# Designing a minibinder for an excisionase-family DNA-binding domain

The surface this binder covers is a patch of leucines and methionines, bordered by charged side chains, an exposed loop and an aromatic tail. It belongs to a bacterial DNA-binding domain of the excisionase family.

Target sequence: MKRRNFTMKEMQKQPTMMTIREIAGTGLMSEHALRIMLKAGKLPAIFIGKKALINYDKLCEELQALEANVAKQEENDFWN

The binder has 77 residues and three helices.

Starting design: DGFELSIDEEDDRLFDRLTRRLRRKHPRDYRELRRNFEEIKRIFREGGGRLSRAERRQLRLRFLMILMVAKSILEEQ

Backbone model:
């Protein structure tokens, strides 16, 4: 049962385009929450027909940028 | 025991602050995010210093994803 290893290997070389189901399979977040974010326009996605493909490398970059903001900001007015 | 990266009390307080309104307005989304956060904390505590750098980074990414989801939902207000 090896549910956790796929993501690290795929990040090394080229943009990893993943479906919502594939991202959920890595344990990063549930399909439900990812779909909410997709509809809100908050995921780095392209559409091929009706299928959304998420740029996983760009998503990780966006998360790292959020970390820098969270680490520097203690205010909570923005988050409330 | 050489690593400082953890999910600590500041992260707990941050999660509570960001999800307070979510808990009231979207309790199912809140419960899912809370479950994910508790899972992350459990893995971090049980692994401690035995977690590799890559594993800790993945856990951190999962935590940051929780925050991004919470923020996204609240901004649709």
């Amino acid at each position: 049962m090896k549910r956790r290893n796929f993501t690290m290997k795929e990040m090394q070389k080229q943009p990893t385009m993943m479906t919502i189901r594939e991202i959920a399979g890595t344990g990063l977040m549930s399909e439900h929450a990812l779909r909410i974010m997709l509809k809100a326009g908050k995921l780095p996605a392209i559409f091929i027909g009706k299928k959304a493909l998420i740029n996983y490398d760009k998503l990780c970059e966006e998360l790292q940028a959020l970390e820098a903001n969270v680490a520097k900001q203690e205010e909570n007015d923005f988050w409330n | 025991d050489g690593f400082e990266l953890s999910i600590d009390e500041e992260d707990d307080r941050l999660f509570d602050r960001l999800t307070r309104r979510l808990r009231r307005k979207h309790p199912r989304d809140y419960r899912e995010l809370r479950r994910n956060f508790e899972e992350i904390k459990r893995i971090f505590r049980e692994g401690g210093g035995r977690l590799s750098r890559a594993e800790r980074r993945q856990l951190r990414l999962r935590f940051l994803m929780i925050l991004m989801v919470a923020k996204s939902i609240l901004e649709e207000q």

All structures and effects on binding described here come from computation rather than measurement. Each mutant is made from, and compared with, the best design so far, and substitutions always refer to the binder.

## 1. R62H

Binder R62, in helix 3, hydrogen-bonds to the backbone of target G27 and lies against G27 and L28. What happens with R62H?

Predicted affinity is far lower, and no reliable binding position emerges. Histidine probably lacks the reach to engage this loop as arginine does.

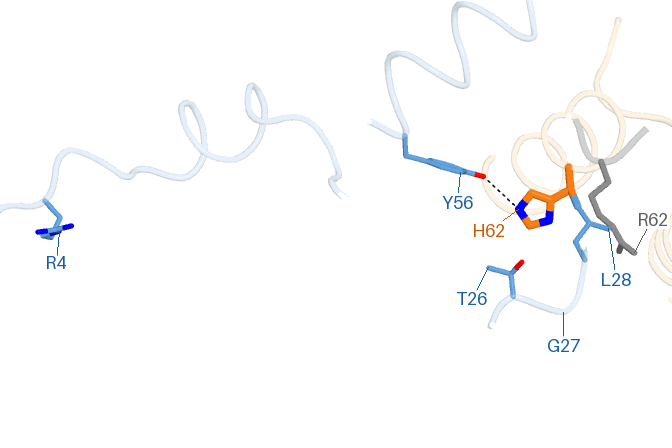
R62H near target G27 and L28, with the old side chain gray, the new one orange and target residues blue. Dashes in these pictures mark polar contacts in a single prediction; the description keeps to bonds found in a majority of the models.

## 2. R60M

How does R60M fare, replacing a helix 3 arginine that forms a salt bridge with target E67?

It ranks worse. Methionine only grazes E67, suggesting that length is no substitute for positive charge here.

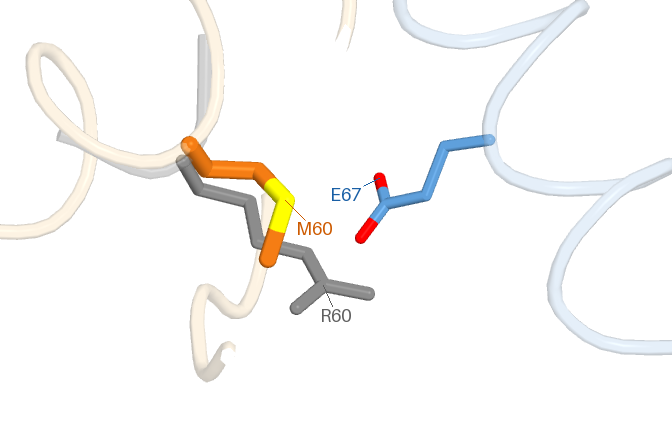
R60M beside target E67.

## 3. R60I and L61G

Next to that salt bridge, binder L61 rests on target L63. What does R60I with L61G do?

The pair is computed to be very unfavorable, leaving the binder's placement uncertain. Lost charge, lost packing and glycine's tendency to loosen helices could each contribute.

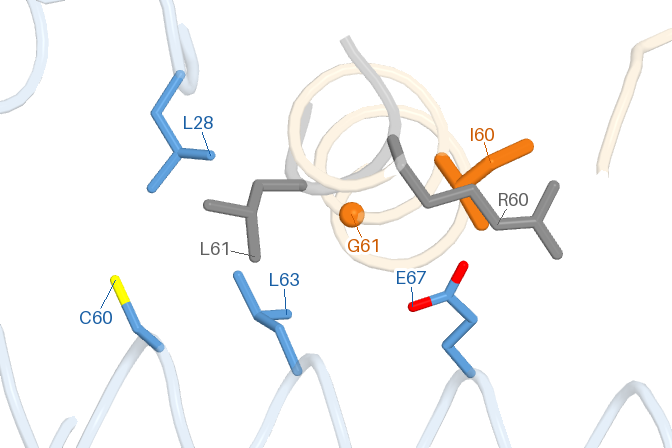
R60I and L61G near target C60, L63 and E67.

## 4. L18V

In helix 1, binder L18 touches W79 in the target's tail. What is the effect of L18V?

Predicted affinity is higher, and L18V is carried forward. Valine still touches W79, and binder L67 now does too, perhaps because the smaller side chain lets the tryptophan settle between the helices.

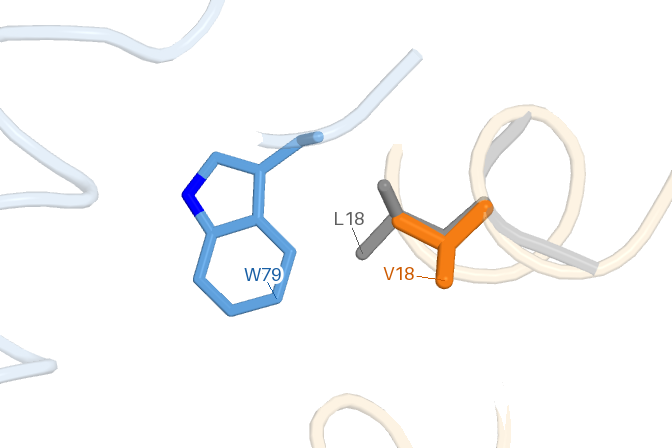
L18V beside target W79.

## 5. R57N and L67F

On helix 3, binder R57 brushes target C60 and Q64, while binder L67 meets target W79. How does R57N with L67F compare?

It ranks about the same and is not kept. N57 skims target Q64, and F67 contacts target V70. Binder K71 and L74 pack against W79, and binder D29 hydrogen-bonds to target H32, yet these contacts bring no net predicted gain.

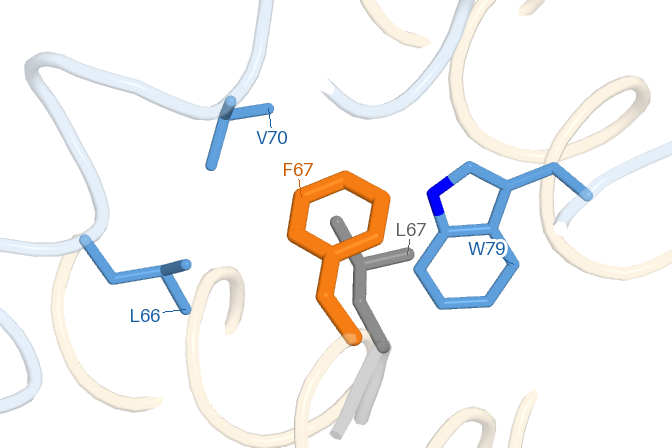
L67F near target L66, V70 and W79.

## 6. E32D and I66Q

Binder E32, in helix 2, hydrogen-bonds to target S30, and binder I66, in helix 3, covers target M29. What follows from E32D with I66Q?

The combination is expected to hurt. The shorter D32 makes no lasting contact, while Q66 puts a polar group beside nonpolar M29. Either could be responsible.

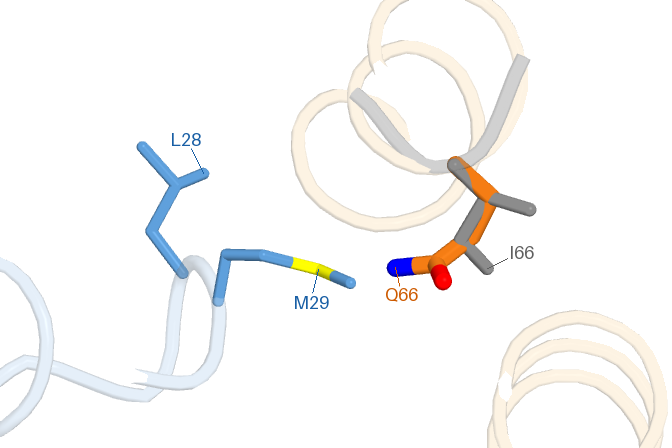
I66Q near target L28 and M29.

## 7. R62H and S72K

Binder R62 holds the target loop at G27, while binder S72, in helix 3, lightly touches target M37, A40 and K42. What if R62H is joined by S72K?

This mutant ranks far worse and has no dependable bound arrangement. R62H alone does likewise, so the lysine's effect cannot be separated.

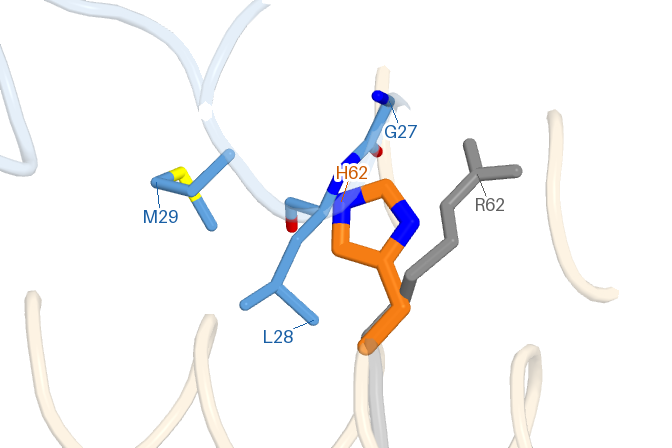
R62H near target G27, L28 and M29, with the mutant laid onto the earlier design's pose.

## 8. Q58H

What does Q58H do, given that this helix 3 glutamine hydrogen-bonds to target Y56?

It is computed to be favorable and joins L18V in the best design so far. H58 hydrogen-bonds to the backbone of target T26 and leans on T26 and L28, so the ring may fit this loop more snugly. Elsewhere, binder F3 meets target Q64, and binder E4 approaches the like-charged target E67.

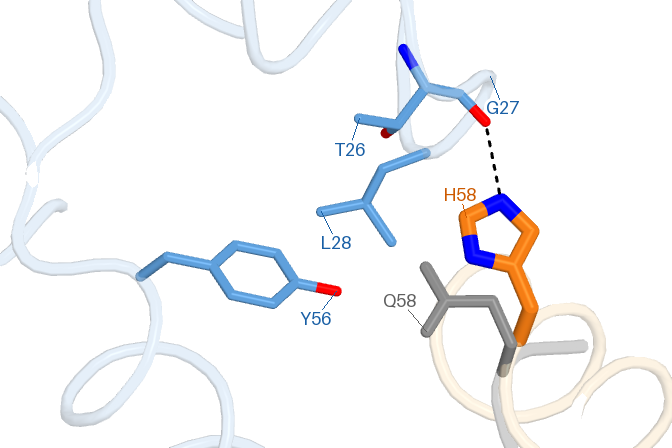
Q58H among target T26, G27, L28 and Y56.

## 9. L61F and R62V

Binder L61 contacts target L63, and binder R62 engages target G27 and L28. Where does L61F with R62V rank?

It ranks far worse, with no well-defined complex. Valine's side chain cannot supply arginine's hydrogen bond, and phenylalanine may crowd the interface.

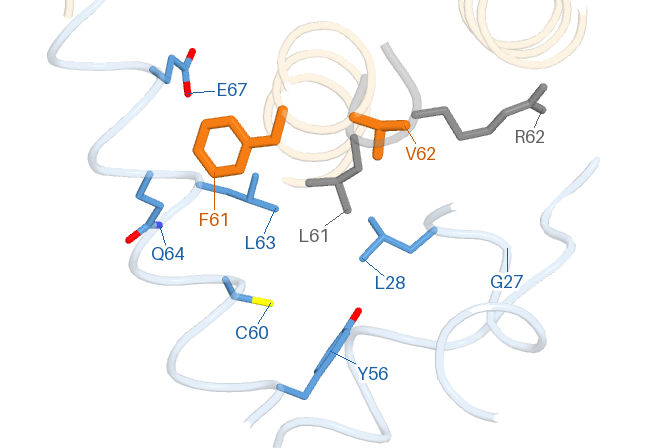
L61F and R62V near target G27, L28 and L63.

## 10. G2E and R62N

Binder G2, in the N-terminal loop, grazes target E67, while binder R62 bonds to target G27. What comes of G2E with R62N?

Predicted affinity is much lower. E2 finds no stable partner, and N62 touches target L28 without the hydrogen bond. Binder M68 also leaves target L63. Losing arginine is the likely cause, though G2E may add to it.

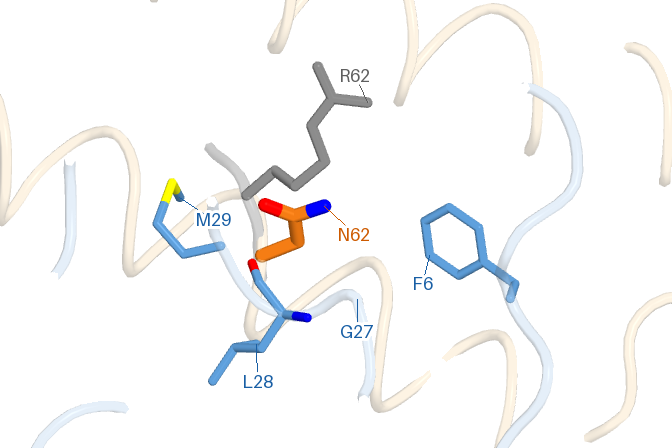
R62N near target G27, L28 and M29.

## 11. F3L and L64D

Binder F3, in the N-terminal loop, touches target Q64, and binder L64, in helix 3, sits against target L63, L66 and E67. How do F3L and L64D fare together?

They are expected to hurt greatly. L3 loses steady contact, and D64 sets a negative charge beside target L63 and E67, probably a poor match for both. Binder D11 also nears E67, and binder V18 and L67 release target W79. A new salt bridge from binder R17 to target E74 does not compensate.

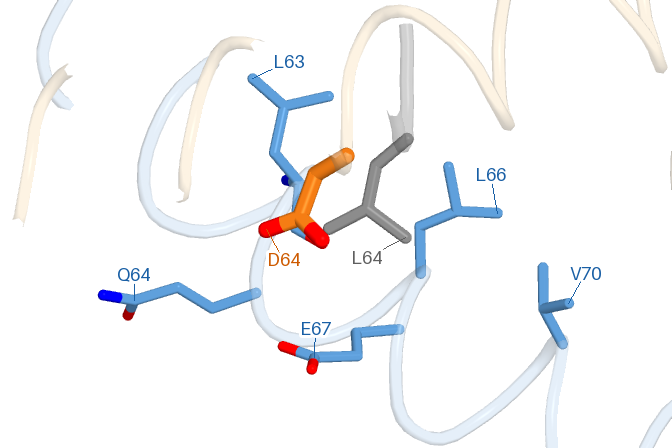
L64D near target L63, L66 and E67.

## 12. M65Y

Binder M65, in helix 3, nestles among nonpolar target residues including L28, M29, M37 and L63. What does M65Y do?

The mutant is far inferior by the score and cannot be placed with confidence. Tyrosine's rigid ring is probably too bulky for this pocket.

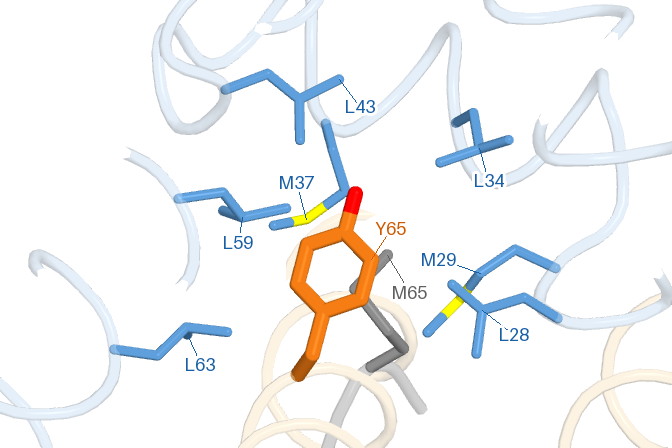
M65Y among target L28, M29, M37 and L63.

## 13. E4V and S72T

Binder E4, in the N-terminal loop, lies against the similarly acidic target E67, and binder S72 now touches target M37. What results from E4V with S72T?

Predicted affinity is higher, and both are carried forward. V4 keeps the E67 contact, T72 reaches target M37 and K42, and binder L33 meets target M29. Relieved repulsion and threonine's extra methyl group are both plausible contributors.

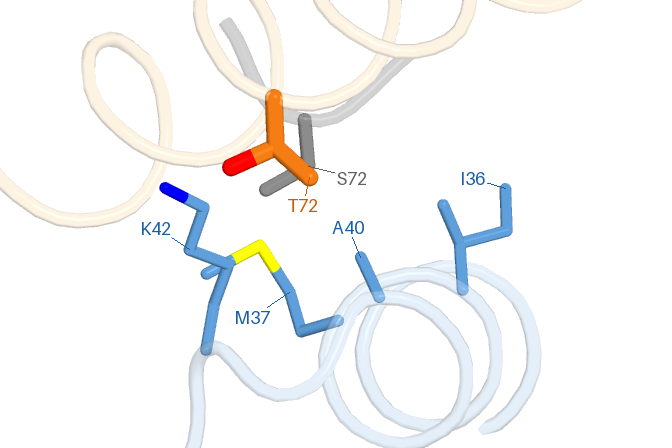
S72T near target M37, A40 and K42.

## 14. R17Y and E32W

Binder R17, in helix 1, touches target Q73, and binder E32 hydrogen-bonds to target S30. How does R17Y with E32W compare?

Predicted affinity hardly moves, and neither is kept. Y17 meets target W79, W32 covers target M29 and A33, and binder R20 hydrogen-bonds to target N80. These gains may be offset by losing the S30 bond and some packing by binder L33, M68 and T72.

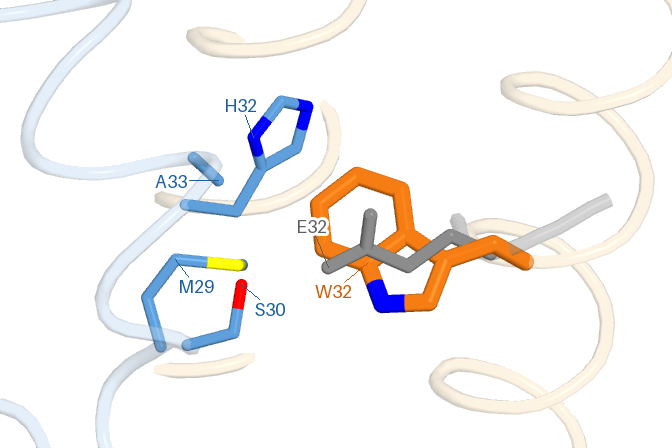
E32W near target M29, S30, H32 and A33.

## 15. R60Y and E75W

Binder R60 and E75, both in helix 3, form salt bridges with target E67 and K42, respectively. What happens with R60Y and E75W?

The mutant ranks worse. Y60 rests on E67 without a charge pair, and W75 has no consistent contact. Binder F3 and V4 lose their contacts, and binder K71 loses its hydrogen bond to the backbone of target F78. The missing salt bridges are a likely cause.

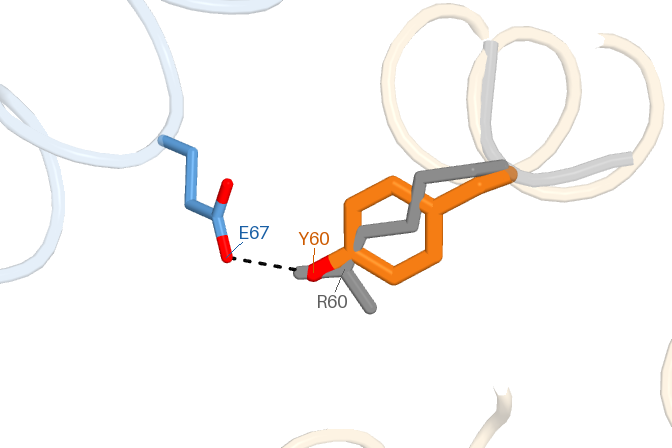
R60Y beside target E67, with the old binder laid onto the new pose.

## 16. E76F

At the end of helix 3, binder E76 touches target A40. What is the effect of E76F?

It is computed to be roughly neutral and is not adopted. F76 contacts target A40 and K42, but this rim may be too exposed to reward a ring.

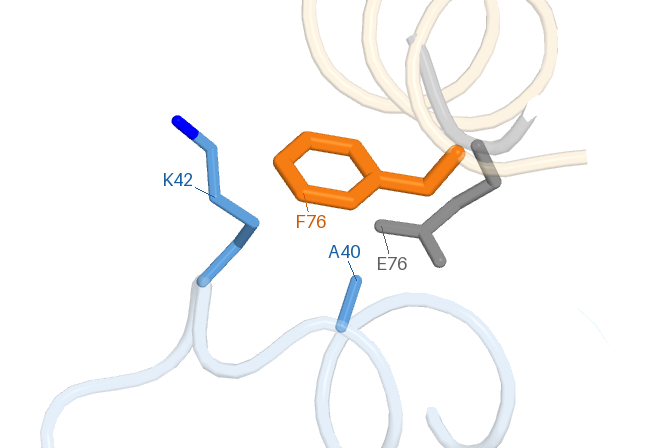
E76F beside target A40 and K42.

## 17. D29G and M65Q

Binder D29, in helix 2, skims target H32 and I36, while binder M65 fills the nonpolar pocket. How does D29G with M65Q fare?

It ranks about level and is not kept. G29 makes no steady contact. Q65 stays against target L28, M29 and L63 and hydrogen-bonds to the L28 backbone, which may balance the packing lost by binder L33, L64 and M68.

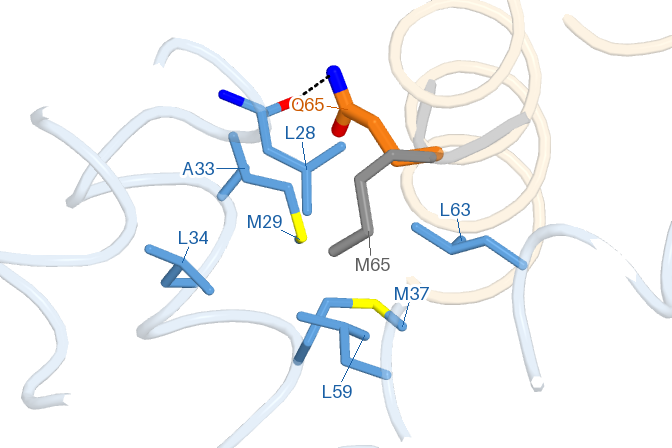
M65Q among target L28, M29, M37 and L63.

## 18. M65I

What about M65I, where methionine contacts target L28, M29, M37 and L63?

Predicted affinity is essentially unchanged, so methionine stays. Isoleucine touches the same residues and apparently fits the pocket, although binder T72 loses contact with M37.

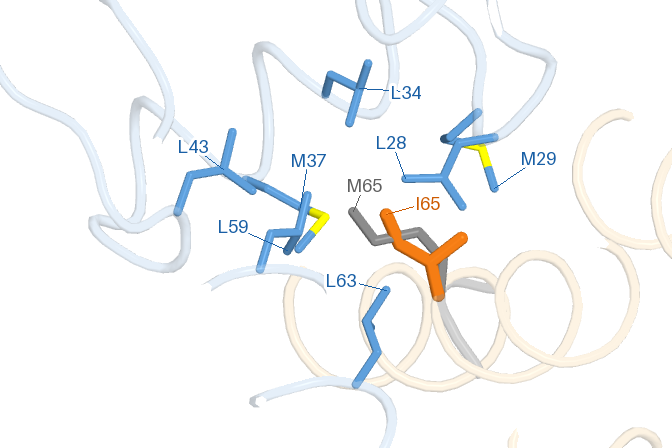
M65I among target L28, M29, M37 and L63.

## What this target wants from a binder

The best design overall is mutant 13, which carries E4V, L18V, Q58H and S72T. It ranks far better than the start and has a confidently predicted interface.

Final design: DGFVLSIDEEDDRLFDRVTRRLRRKHPRDYRELRRNFEEIKRIFREGGGRLSRAERRHLRLRFLMILMVAKTILEEQ

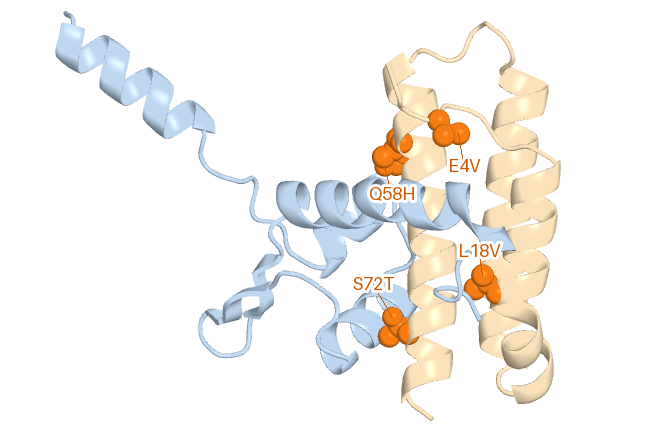
The final complex, with the target pale blue, the binder pale orange and side chains that differ from the start as orange spheres.

The predictions favor a nonpolar face on helix 3, with binder L61, L64, M65, M68 and V69 covering the patch around target M29, M37 and L63. Position 65 accepts methionine, isoleucine or, alongside D29G, glutamine.

Around this core, they favor binder R62 and H58 for hydrogen bonds to the target loop's backbone, and binder R60 for its salt bridge with target E67. Binder E75 pairs with target K42, though it is never changed alone. Valine is preferred to leucine at binder position 18, beside target W79, and binder V4 and T72 are favored as a pair.

The predictions argue against replacing R62 or R60 and against tyrosine at position 65. On evidence from paired substitutions only, they also discourage glycine at 61 and acidic side chains facing target E67.